The site on this Nudix hydrolase domain-containing protein, from the Patescibacteria group, poses a mixed chemical problem. Hydrophobic side chains on its helices lie beside glutamates and lysines, while nearby strands and loops offer both amides and nonpolar groups. An antibody Fv must fit this surface while repaying the cost of stripping water from any polar group it covers.

Target sequence: MSKFQKIESIGIVLLNAQNKVLVVFKKMTRVWEYPQGTREVNEDPLETLKREVAEETNIKNFRLVKDFCKKTYYRFSRDKELFDKTVTYFLGMTNEEVKLSEEHEQYRWCSFEEANRLFRHENHKKVLEAVVKRLGQPLIYLD

Starting Fv: VH: QVQLVQSGAEVKKPGSSVKVSCKVSGGSIKDHFYNWVRQAPGQGLEWMGRIFPLFKLANYAQKFQGRVTITADESTSTAYMELSSLRSEDTAVYYCARVEFEQNKLIWGQGTMVTVSS VL: DIQMTQSPSSLSASVGDRVTITCQASQDIGNSVNWYQHKPGKAPNLLISDASSLQTGVPSRFSGSGSGTHFTFTISSLQPEDIATYYCQHNFFPFIFTFGQGTKLEIK

Predicted complex (target, then binder):
């Protein structure tokens, strides 16, 4: 039995002014998911988040909601290697437009029902439910 | 246009329960909060609780904890508020309301008068 | 939660009078205040959103102002049909709202 390699990723649930959730389509895996990316060496979670959001969506400005952090865990194999992946999700608000690369990724601003329907992975649905629970409480932003 | 249509007026005895319905037309029931608010004669508006039907997440005002149950039936697009152990002080008009996100305003049902009398 | 405190709780004025109602939030909420008119037997009616934005079809005698924690609602020239209870309501959080205690307005 091979040892599982650890991957730490940072993701975000982004809402716009119409309270729609941003979902992105990953061409390689053919699934809809939240924007996320792997931490680089010496990055803190906020640095990773800003870099990944900008890379995937060209969104530069967003406000993070205080006291929201949802971790998910799953395992997968790739090229005969085993991985143990953790994704830590934050919640943020933006009024910027998405300017996805014309090349490969798709995006949608979805209602919660649409997003829940599009997600195949139960972890993404659980994150969405956690977001709705958080939205039912007073929001305080970091900054 | 989304509309909220409530069930008719009810007269109840003290100690009984009432279940008020709120039927949603012109949109999905699932991904909005449905709030219940009441007004007793001569009193202000009083928030009772809410539900988010997609995840069946209900929250209640502390005053009503243990006496109120808020539910939703997605197949009939109807939200419900049930208030138990009724007292004369529960005589009020009961409203359902939901937030319309684009205009940041409430869409209200027409109200349901509940009278509690011996 | 954010508490909204209205003043006065009741008010009596004559037709043509200028009426002012105030609302105080327990924390800074920017301009996230709505003003509602509520007449018995009817659903509450939104008059002013975002502290100062007059809703379509609402007479221009109604106005609102303020930001942060202190907000005012004004009827410049009171009319007989303005008999109602008036509420401030915060909507600083997209899924939560709280009403003030209400101000019952009567005509002398």
């Amino acid at each position: 039995m091979s040892k599982f390699q650890k991957i730490e990723s940072i993701g975000i649930v982004l809402l716009n002014a119409q309270n729609k959730v941003l979902v992105v389509f990953k061409k390689m895996t053919r699934v809809w998911e939240y924007p996320q990316g792997t931490r680089e060496v010496n990055e803190d979670p906020l640095e990773t988040l800003k870099r990944e959001v900008a890379e995937e969506t060209n969104i530069k400005n967003f406000r993070l909601v205080k006291d929201f952090c949802k971790k998910t865990y799953y395992r997968f194999s790739r090229d005969k290697e085993l991985f143990d992946k953790t994704v830590t999700y934050f919640l943020g608000m933006t009024n910027e437009e998405v300017k996805l690369s014309e090349e490969h990724e798709q995006y949608r601003w979805c209602s919660f029902e649409e997003a829940n329907r599009l997600f195949r992975h139960e972890n993404h649905k659980k994150v969405l439910e956690a977001v709705v629970k958080r939205l039912g409480q007073p929001l305080i932003y970091l900054d | 246009q989304v509309q909220l249509v409530q069930s008719g007026a009810e007269v109840k005895k003290p100690g009984s329960s009432v279940k008020v319905s709120c039927k949603v037309s012109g949109g999905s029931i699932k991904d909005h909060f449905y709030n219940w608010v009441r007004q007793a004669p001569g009193q202000g508006l009083e928030w009772m609780g809410r539900i988010f039907p997609l995840f069946k997440l209900a929250n209640y005002a502390q005053k009503f904890q243990g006496r109120v149950t808020i539910t939703a039936d997605e197949s009939t697009s109807t939200a419900y508020m049930e208030l138990s152990s009724l007292r004369s002080e529960d005589t009020a008009v009961y409203y359902c309301a939901r937030v319309e996100f684009e205009q940041n305003k409430l869409i209200w049902g027409q109200g349901t008068m509940v009278t509690v009398s011996s | 939660d954010i508490q909204m405190t209205q003043s006065p709780s009741s008010l009596s004025a004559s037709v043509g009078d200028r009426v002012t109602i105030t609302c105080q939030a327990s924390q800074d909420i920017g301009n996230s205040v709505n003003w509602y008119q509520h007449k018995p037997g009817k659903a509450p009616n939104l008059l002013i959103s975002d502290a100062s934005s007059l809703q379509t079809g609402v007479p221009s005698r109604f106005s609102g102002s303020g930001s942060g924690t202190h907000f005012t609602f004004t009827i410049s020239s009171l009319q007989p049909e303005d008999i109602a209870t008036y509420y401030c309501q915060h909507n600083f959080f997209p899924f939560i709202f709280t009403f003030g205690q209400g101000t019952k307005l009567e005509i002398k």

None of these antibodies has been made or assayed; all structures and binding effects are computed. Numbering is sequential along each chain. Each step modifies the current lead, initially the starting Fv.

## Step 1: CDR-H1 and CDR-H3

What follows from heavy-chain p.Asp31Glu and p.Phe101Gly?

Prediction: The modelled interface is about as good as before, and the current lead stays. Like the aspartate, Glu31 hydrogen-bonds to target Ser111 and sits near the like charge of Glu113. It adds bonds to the target backbone at Phe112 and Glu113, but heavy-chain Ser28 loses its bond to Glu113, and Gly101 gives up packing against target Gln18 and Asn19. Gains and losses may cancel.

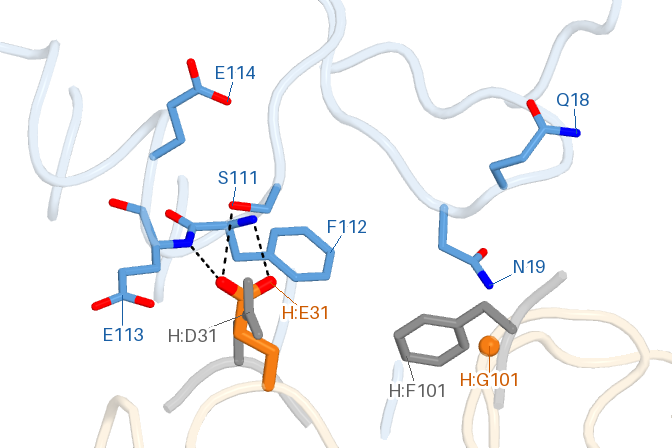
Heavy-chain p.Asp31Glu and p.Phe101Gly, with old side chains gray, new ones orange, and target residues including Asn19, Ser111 and Glu113 blue. Throughout, dashed lines are the polar contacts of just the one model drawn; the description keeps to bonds found in a majority of the models.

## Step 2: Both third loops

How does heavy-chain p.Asn104Gln fare with light-chain p.Phe95Asn?

Prediction: The pair is predicted to strengthen binding and is carried forward. The longer Gln104 reaches the backbone of target Ala17, where asparagine has no lasting contact. Light-chain position 95 trades packing against target Asn19, Phe112 and Leu135 for a hydrogen bond to the Leu139 backbone. Amides suit exposed loop backbone, so either substitution could help.

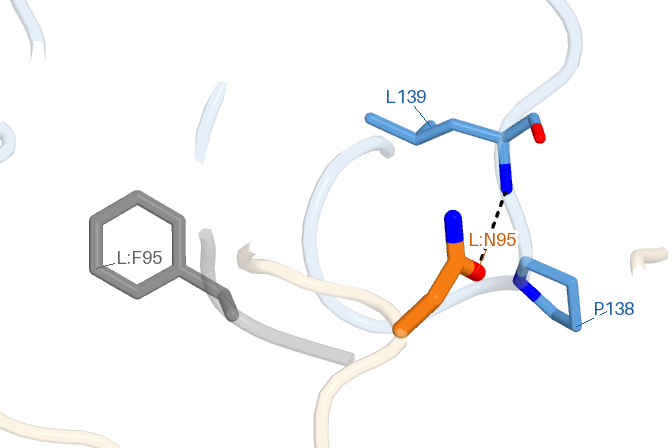
Light-chain p.Phe95Asn near target Pro138 and Leu139, with the old binder overlaid on the new pose.

## Step 3: CDR-H2 and CDR-L3

What about heavy-chain p.Leu57Phe with light-chain p.Phe93Ile?

Prediction: This variant is far less likely to bind, by the model, and is dropped. In the current lead, Leu57 rests against target Val132 and Lys133, and Phe93 against target Asn19 and Leu135. The variant cannot be placed reliably, so crowding by the new ring is only a possibility.

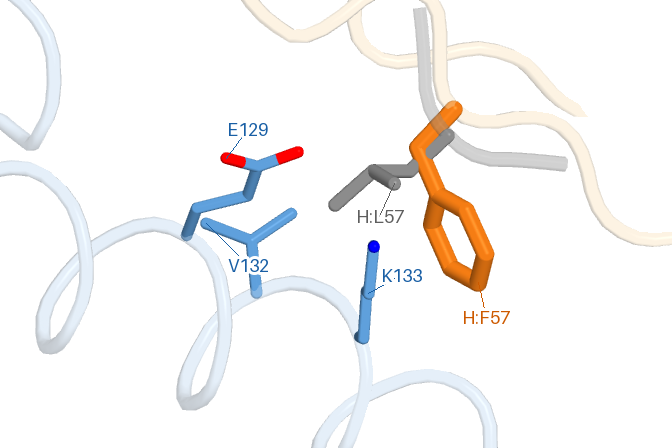
Heavy-chain p.Leu57Phe beside target Glu129, Val132 and Lys133.

## Step 4: Lysine and methionine

How do heavy-chain p.Leu54Lys and light-chain p.Phe93Met affect binding?

Prediction: The modelled interface deteriorates sharply, and neither is kept. Leu54 normally covers target Phe112 and Glu113. Lysine might pair with the glutamate, but would also bring charge against an aromatic ring, while methionine replaces the ring facing target Asn19 and Leu135. No dependable pose emerges to distinguish these effects.

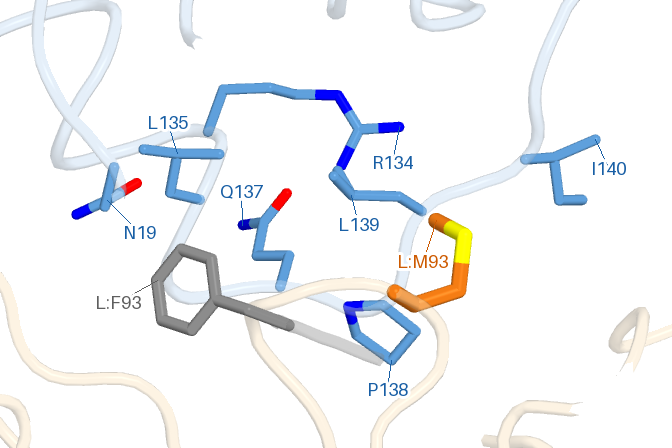
Light-chain p.Phe93Met, overlaid on the earlier pose, near target Asn19, Leu135 and Leu139.

## Step 5: Charge and size

What happens with heavy-chain p.Asp31Arg and p.Phe55Val?

Prediction: Binding is predicted to weaken greatly, so the current lead stands. Arginine removes a like charge near target Glu113, but replaces an aspartate bonded to Ser111 and the Glu113 backbone. Valine probably cannot span target Asn116, Leu128, Glu129 and Val132 as Phe55 does. The variant's own contacts are uncertain.

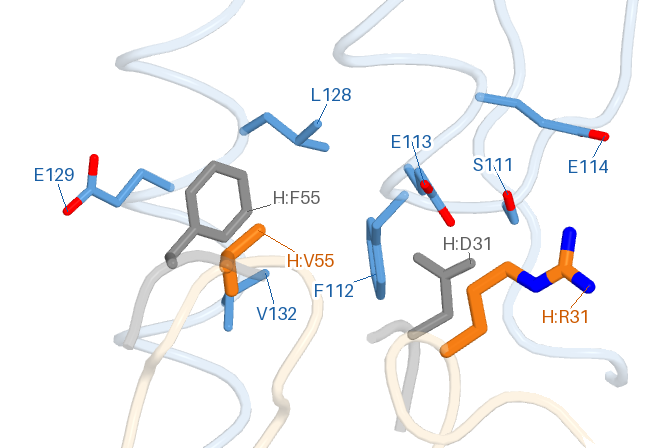
Heavy-chain p.Asp31Arg and p.Phe55Val, overlaid on the earlier pose, near target Ser111, Glu113, Leu128 and Val132.

## Step 6: Two aromatic positions

What is the effect of heavy-chain p.Phe33Trp with p.Phe52Ser?

Prediction: By the model, binding becomes much less likely, and both are discarded. Phe33 meets target Val132, Leu135 and Gly136, while Phe52 meets target Phe112 and Val132. Enlarging one ring and removing the other plausibly spoils their shared fit around Val132, though no trustworthy pose confirms this.

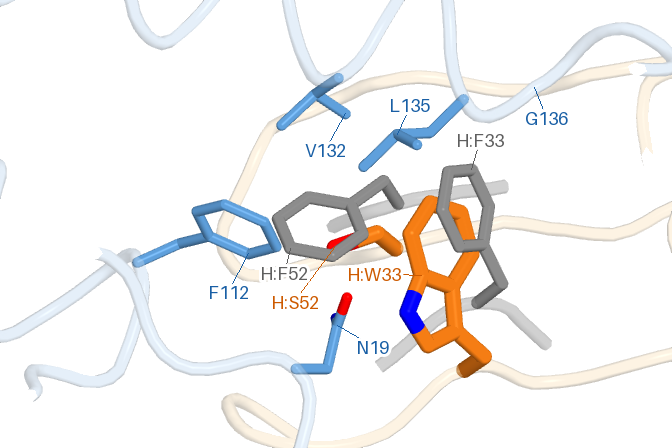
Heavy-chain p.Phe33Trp and p.Phe52Ser, overlaid on the earlier pose, near target Phe112, Val132 and Leu135.

## Step 7: CDR-L1 and CDR-L3

Where do light-chain p.Ser32Asn and p.His90Gly take the design?

Prediction: The modelled interface improves, and both join the current lead. Neither position holds a target contact before or after. Light-chain Phe93 gains packing against target Met93, which suggests an indirect adjustment of the loop.

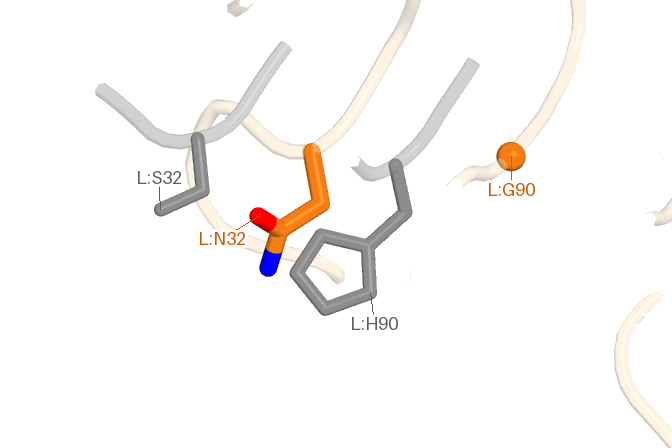
Light-chain p.Ser32Asn and p.His90Gly, with no target residue close enough to draw.

## Step 8: Glycine and leucine

How does the design respond to heavy-chain p.Phe55Gly and p.Phe101Leu?

Prediction: Predicted binding weakens severely, and the pair is set aside. Glycine removes the ring lying against target Leu128, Glu129 and Val132, while leucine replaces the ring against target Asn19. The pose is unresolved, but step 1 tolerates glycine at position 101, making the loss of Phe55 the likelier cause.

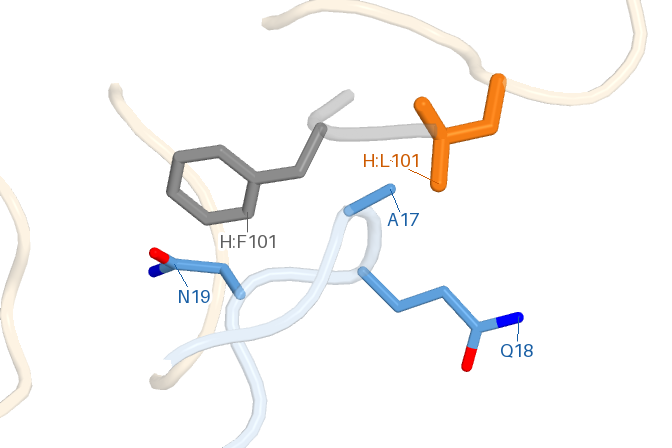
Heavy-chain p.Phe101Leu, overlaid on the earlier pose, near target Ala17, Gln18 and Asn19.

## Step 9: Leucine and tryptophan

What comes of heavy-chain p.Phe55Leu with light-chain p.Phe93Trp?

Prediction: The model rates this variant far less likely to bind, and the current lead remains. Leucine keeps hydrophobicity but offers less surface to target Leu128, Glu129 and Val132. Tryptophan may crowd target Asn19 and Met93, which Phe93 touches. Without a reliable pose, both explanations are tentative.

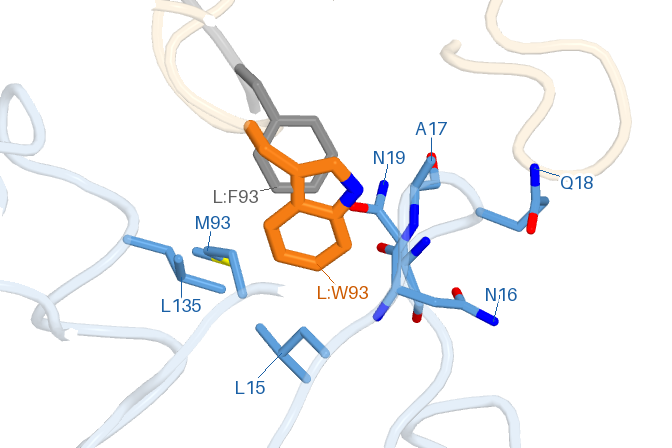
Light-chain p.Phe93Trp near target Asn19, Met93 and Leu135.

## Step 10: Branched side chains

What do heavy-chain p.Leu57Ile and light-chain p.Asn91Leu do?

Prediction: Together they are predicted to strengthen binding, and both are kept. Ile57 preserves leucine's packing against target Val132 and Lys133, while position 91 still has no stable target contact. Heavy-chain Asp31 gains packing against target Ser111, and light-chain Phe93 moves from target Asn19 to Ala17. Subtle reshaping may explain the gain, but neither substitution is isolated.

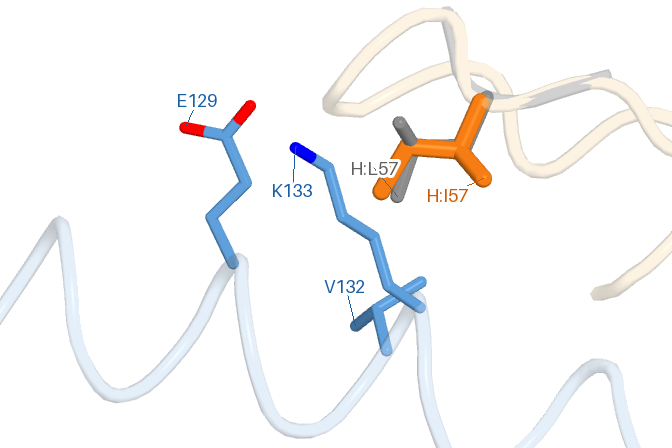
Heavy-chain p.Leu57Ile beside target Glu129, Val132 and Lys133.

## Step 11: CDR-H3 and CDR-L1

How does heavy-chain p.Glu102Leu combine with light-chain p.Asn31Thr?

Prediction: The modelled interface deteriorates, and neither is retained. Unlike the unengaged glutamate, Leu102 packs against target Leu15 and Met93, and its backbone bonds to Asn19. Position 31 stays out of contact. However, the pose shifts, separating heavy-chain Phe101 from target Gln18 and light-chain Ile2 from target Pro138. The rearrangement may cost more than the new contacts return.

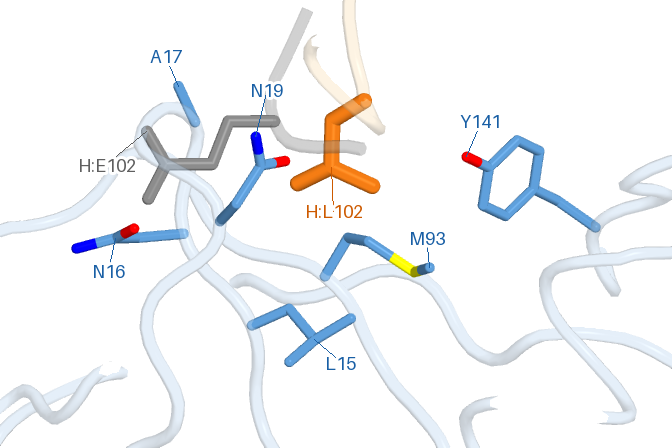
Heavy-chain p.Glu102Leu near target Leu15, Asn19 and Met93, with the old binder overlaid on the new pose.

## Step 12: Leucine and arginine

What results from heavy-chain p.Val99Leu and light-chain p.Gly30Arg?

Prediction: Weaker binding is expected, so the current lead is unchanged. Neither original residue engages the target; Leu99 remains apart, and Arg30 only grazes target Asn95. Heavy-chain Asp31 loses packing against target Ser111 and a bond to the Phe112 backbone, perhaps outweighing gains elsewhere.

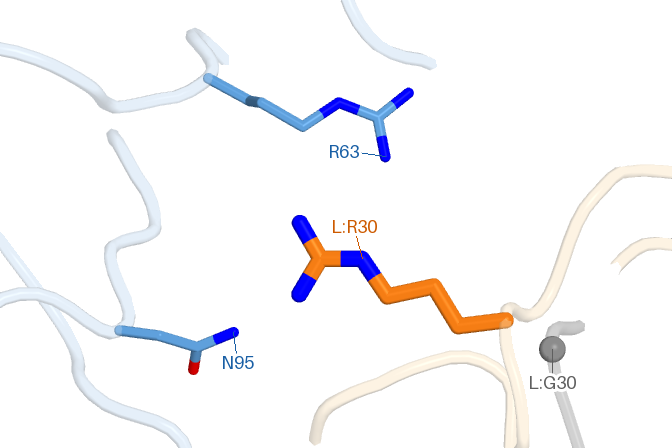
Light-chain p.Gly30Arg near target Arg63 and Asn95.

## Step 13: Two threonines

How do heavy-chain p.Gln103Thr and light-chain p.Asn31Thr fare?

Prediction: The variant is less likely to bind, by the model, and is left behind. Neither position contacts the target steadily in either form. Heavy-chain Asp31 again loses packing against target Ser111, but the contacts explain little else. Step 11 shares p.Asn31Thr, which casts suspicion on it without isolating it.

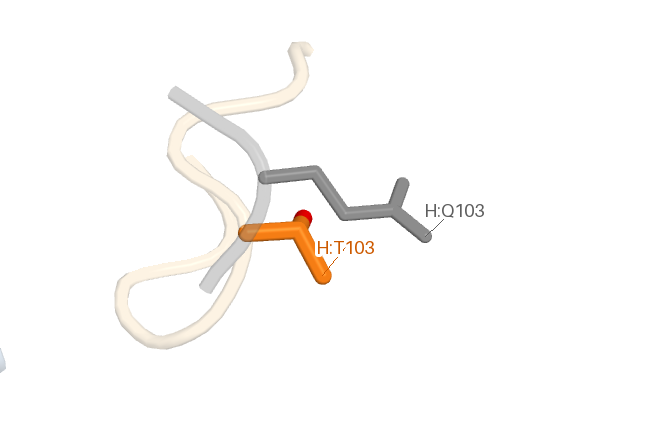
Heavy-chain p.Gln103Thr, with no target residue close enough to draw.

## Step 14: Arginine and serine

What if light-chain p.Gly30Arg accompanies light-chain p.Phe93Ser?

Prediction: The modelled interface improves, and this becomes the current lead. Position 93 exchanges contacts with target Ala17 and Met93 for Leu139, while light-chain Pro94 moves from target Leu135 to Met93. The small serine may let the loop settle differently. Arg30 approaches the like charge of target Arg63, hardly an obvious benefit; given step 12, its effect may depend on context.

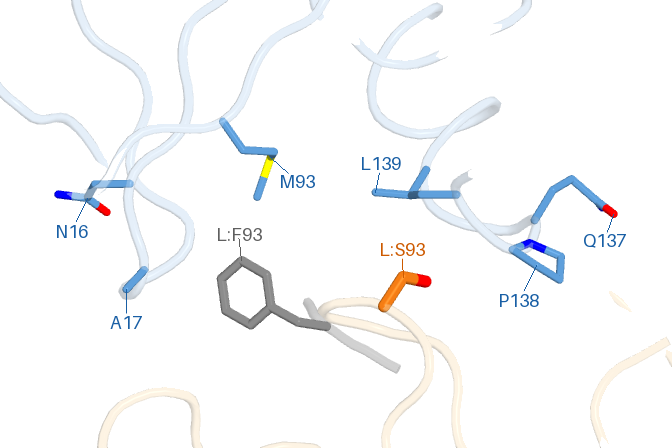
Light-chain p.Phe93Ser near target Ala17, Met93 and Leu139.

## Step 15: Leucine and tyrosine

What follows from heavy-chain p.Phe55Leu with light-chain p.Asn95Tyr?

Prediction: The pair is predicted to weaken binding greatly and is rejected. Where asparagine only brushes the target, Tyr95 bonds to target Asn19 and packs against it, Phe112 and Leu135. Leu55, however, keeps only target Glu129 and Val132, losing Asn116 and Leu128, and heavy-chain Phe33 loses target Leu135. The light-chain gains apparently cannot offset reduced helix coverage.

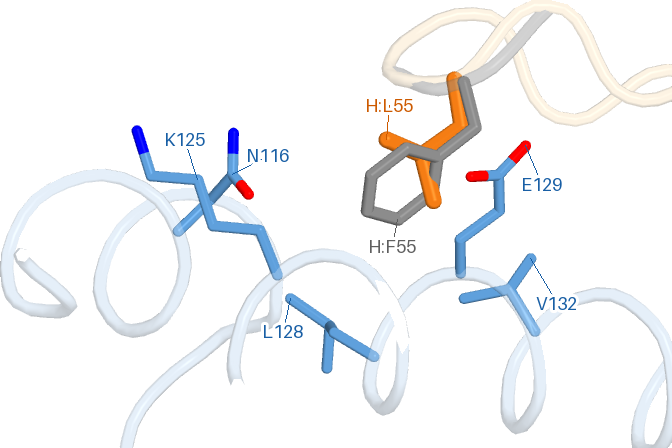
Heavy-chain p.Phe55Leu near target Asn116, Leu128, Glu129 and Val132.

## What the target wants

The design from step 14 is the best overall, with far better predicted binding than the start. It carries heavy-chain p.Leu57Ile and p.Asn104Gln, plus light-chain p.Gly30Arg, p.Ser32Asn, p.His90Gly, p.Asn91Leu, p.Phe93Ser and p.Phe95Asn.

Final Fv: VH: QVQLVQSGAEVKKPGSSVKVSCKVSGGSIKDHFYNWVRQAPGQGLEWMGRIFPLFKIANYAQKFQGRVTITADESTSTAYMELSSLRSEDTAVYYCARVEFEQQKLIWGQGTMVTVSS VL: DIQMTQSPSSLSASVGDRVTITCQASQDIRNNVNWYQHKPGKAPNLLISDASSLQTGVPSRFSGSGSGTHFTFTISSLQPEDIATYYCQGLFSPNIFTFGQGTKLEIK

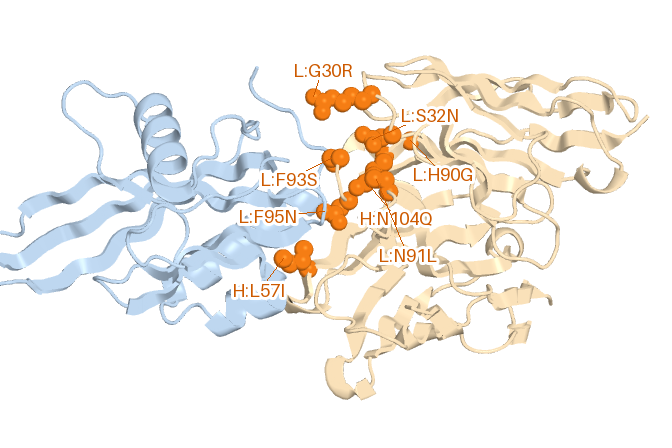
The final complex, with the target pale blue, the binder pale orange and the substituted side chains as orange spheres.

The predictions favor hydrophobic cover over target Phe112, Leu128, Val132 and Leu135, supplied by heavy-chain phenylalanines at 33, 52 and 55 and aliphatic residues at 54 and 57. Beside it, heavy-chain Ser28 and Asp31 provide hydrogen bonds around target Ser111 and Glu113, and Lys30 forms a salt bridge to Glu113.

In the light chain, they favor a small Ser93 against target Leu139, Pro94 against target Met93, and Ile96 along target Gly136 to Pro138. The hydrogen bonds gained in step 2 do not persist in the final model.

They disfavor shrinking heavy-chain Phe55, since every such variant fares far worse, and gaining peripheral contacts at the expense of established heavy-chain ones. Because all substitutions come in pairs, these single-position preferences remain inferences.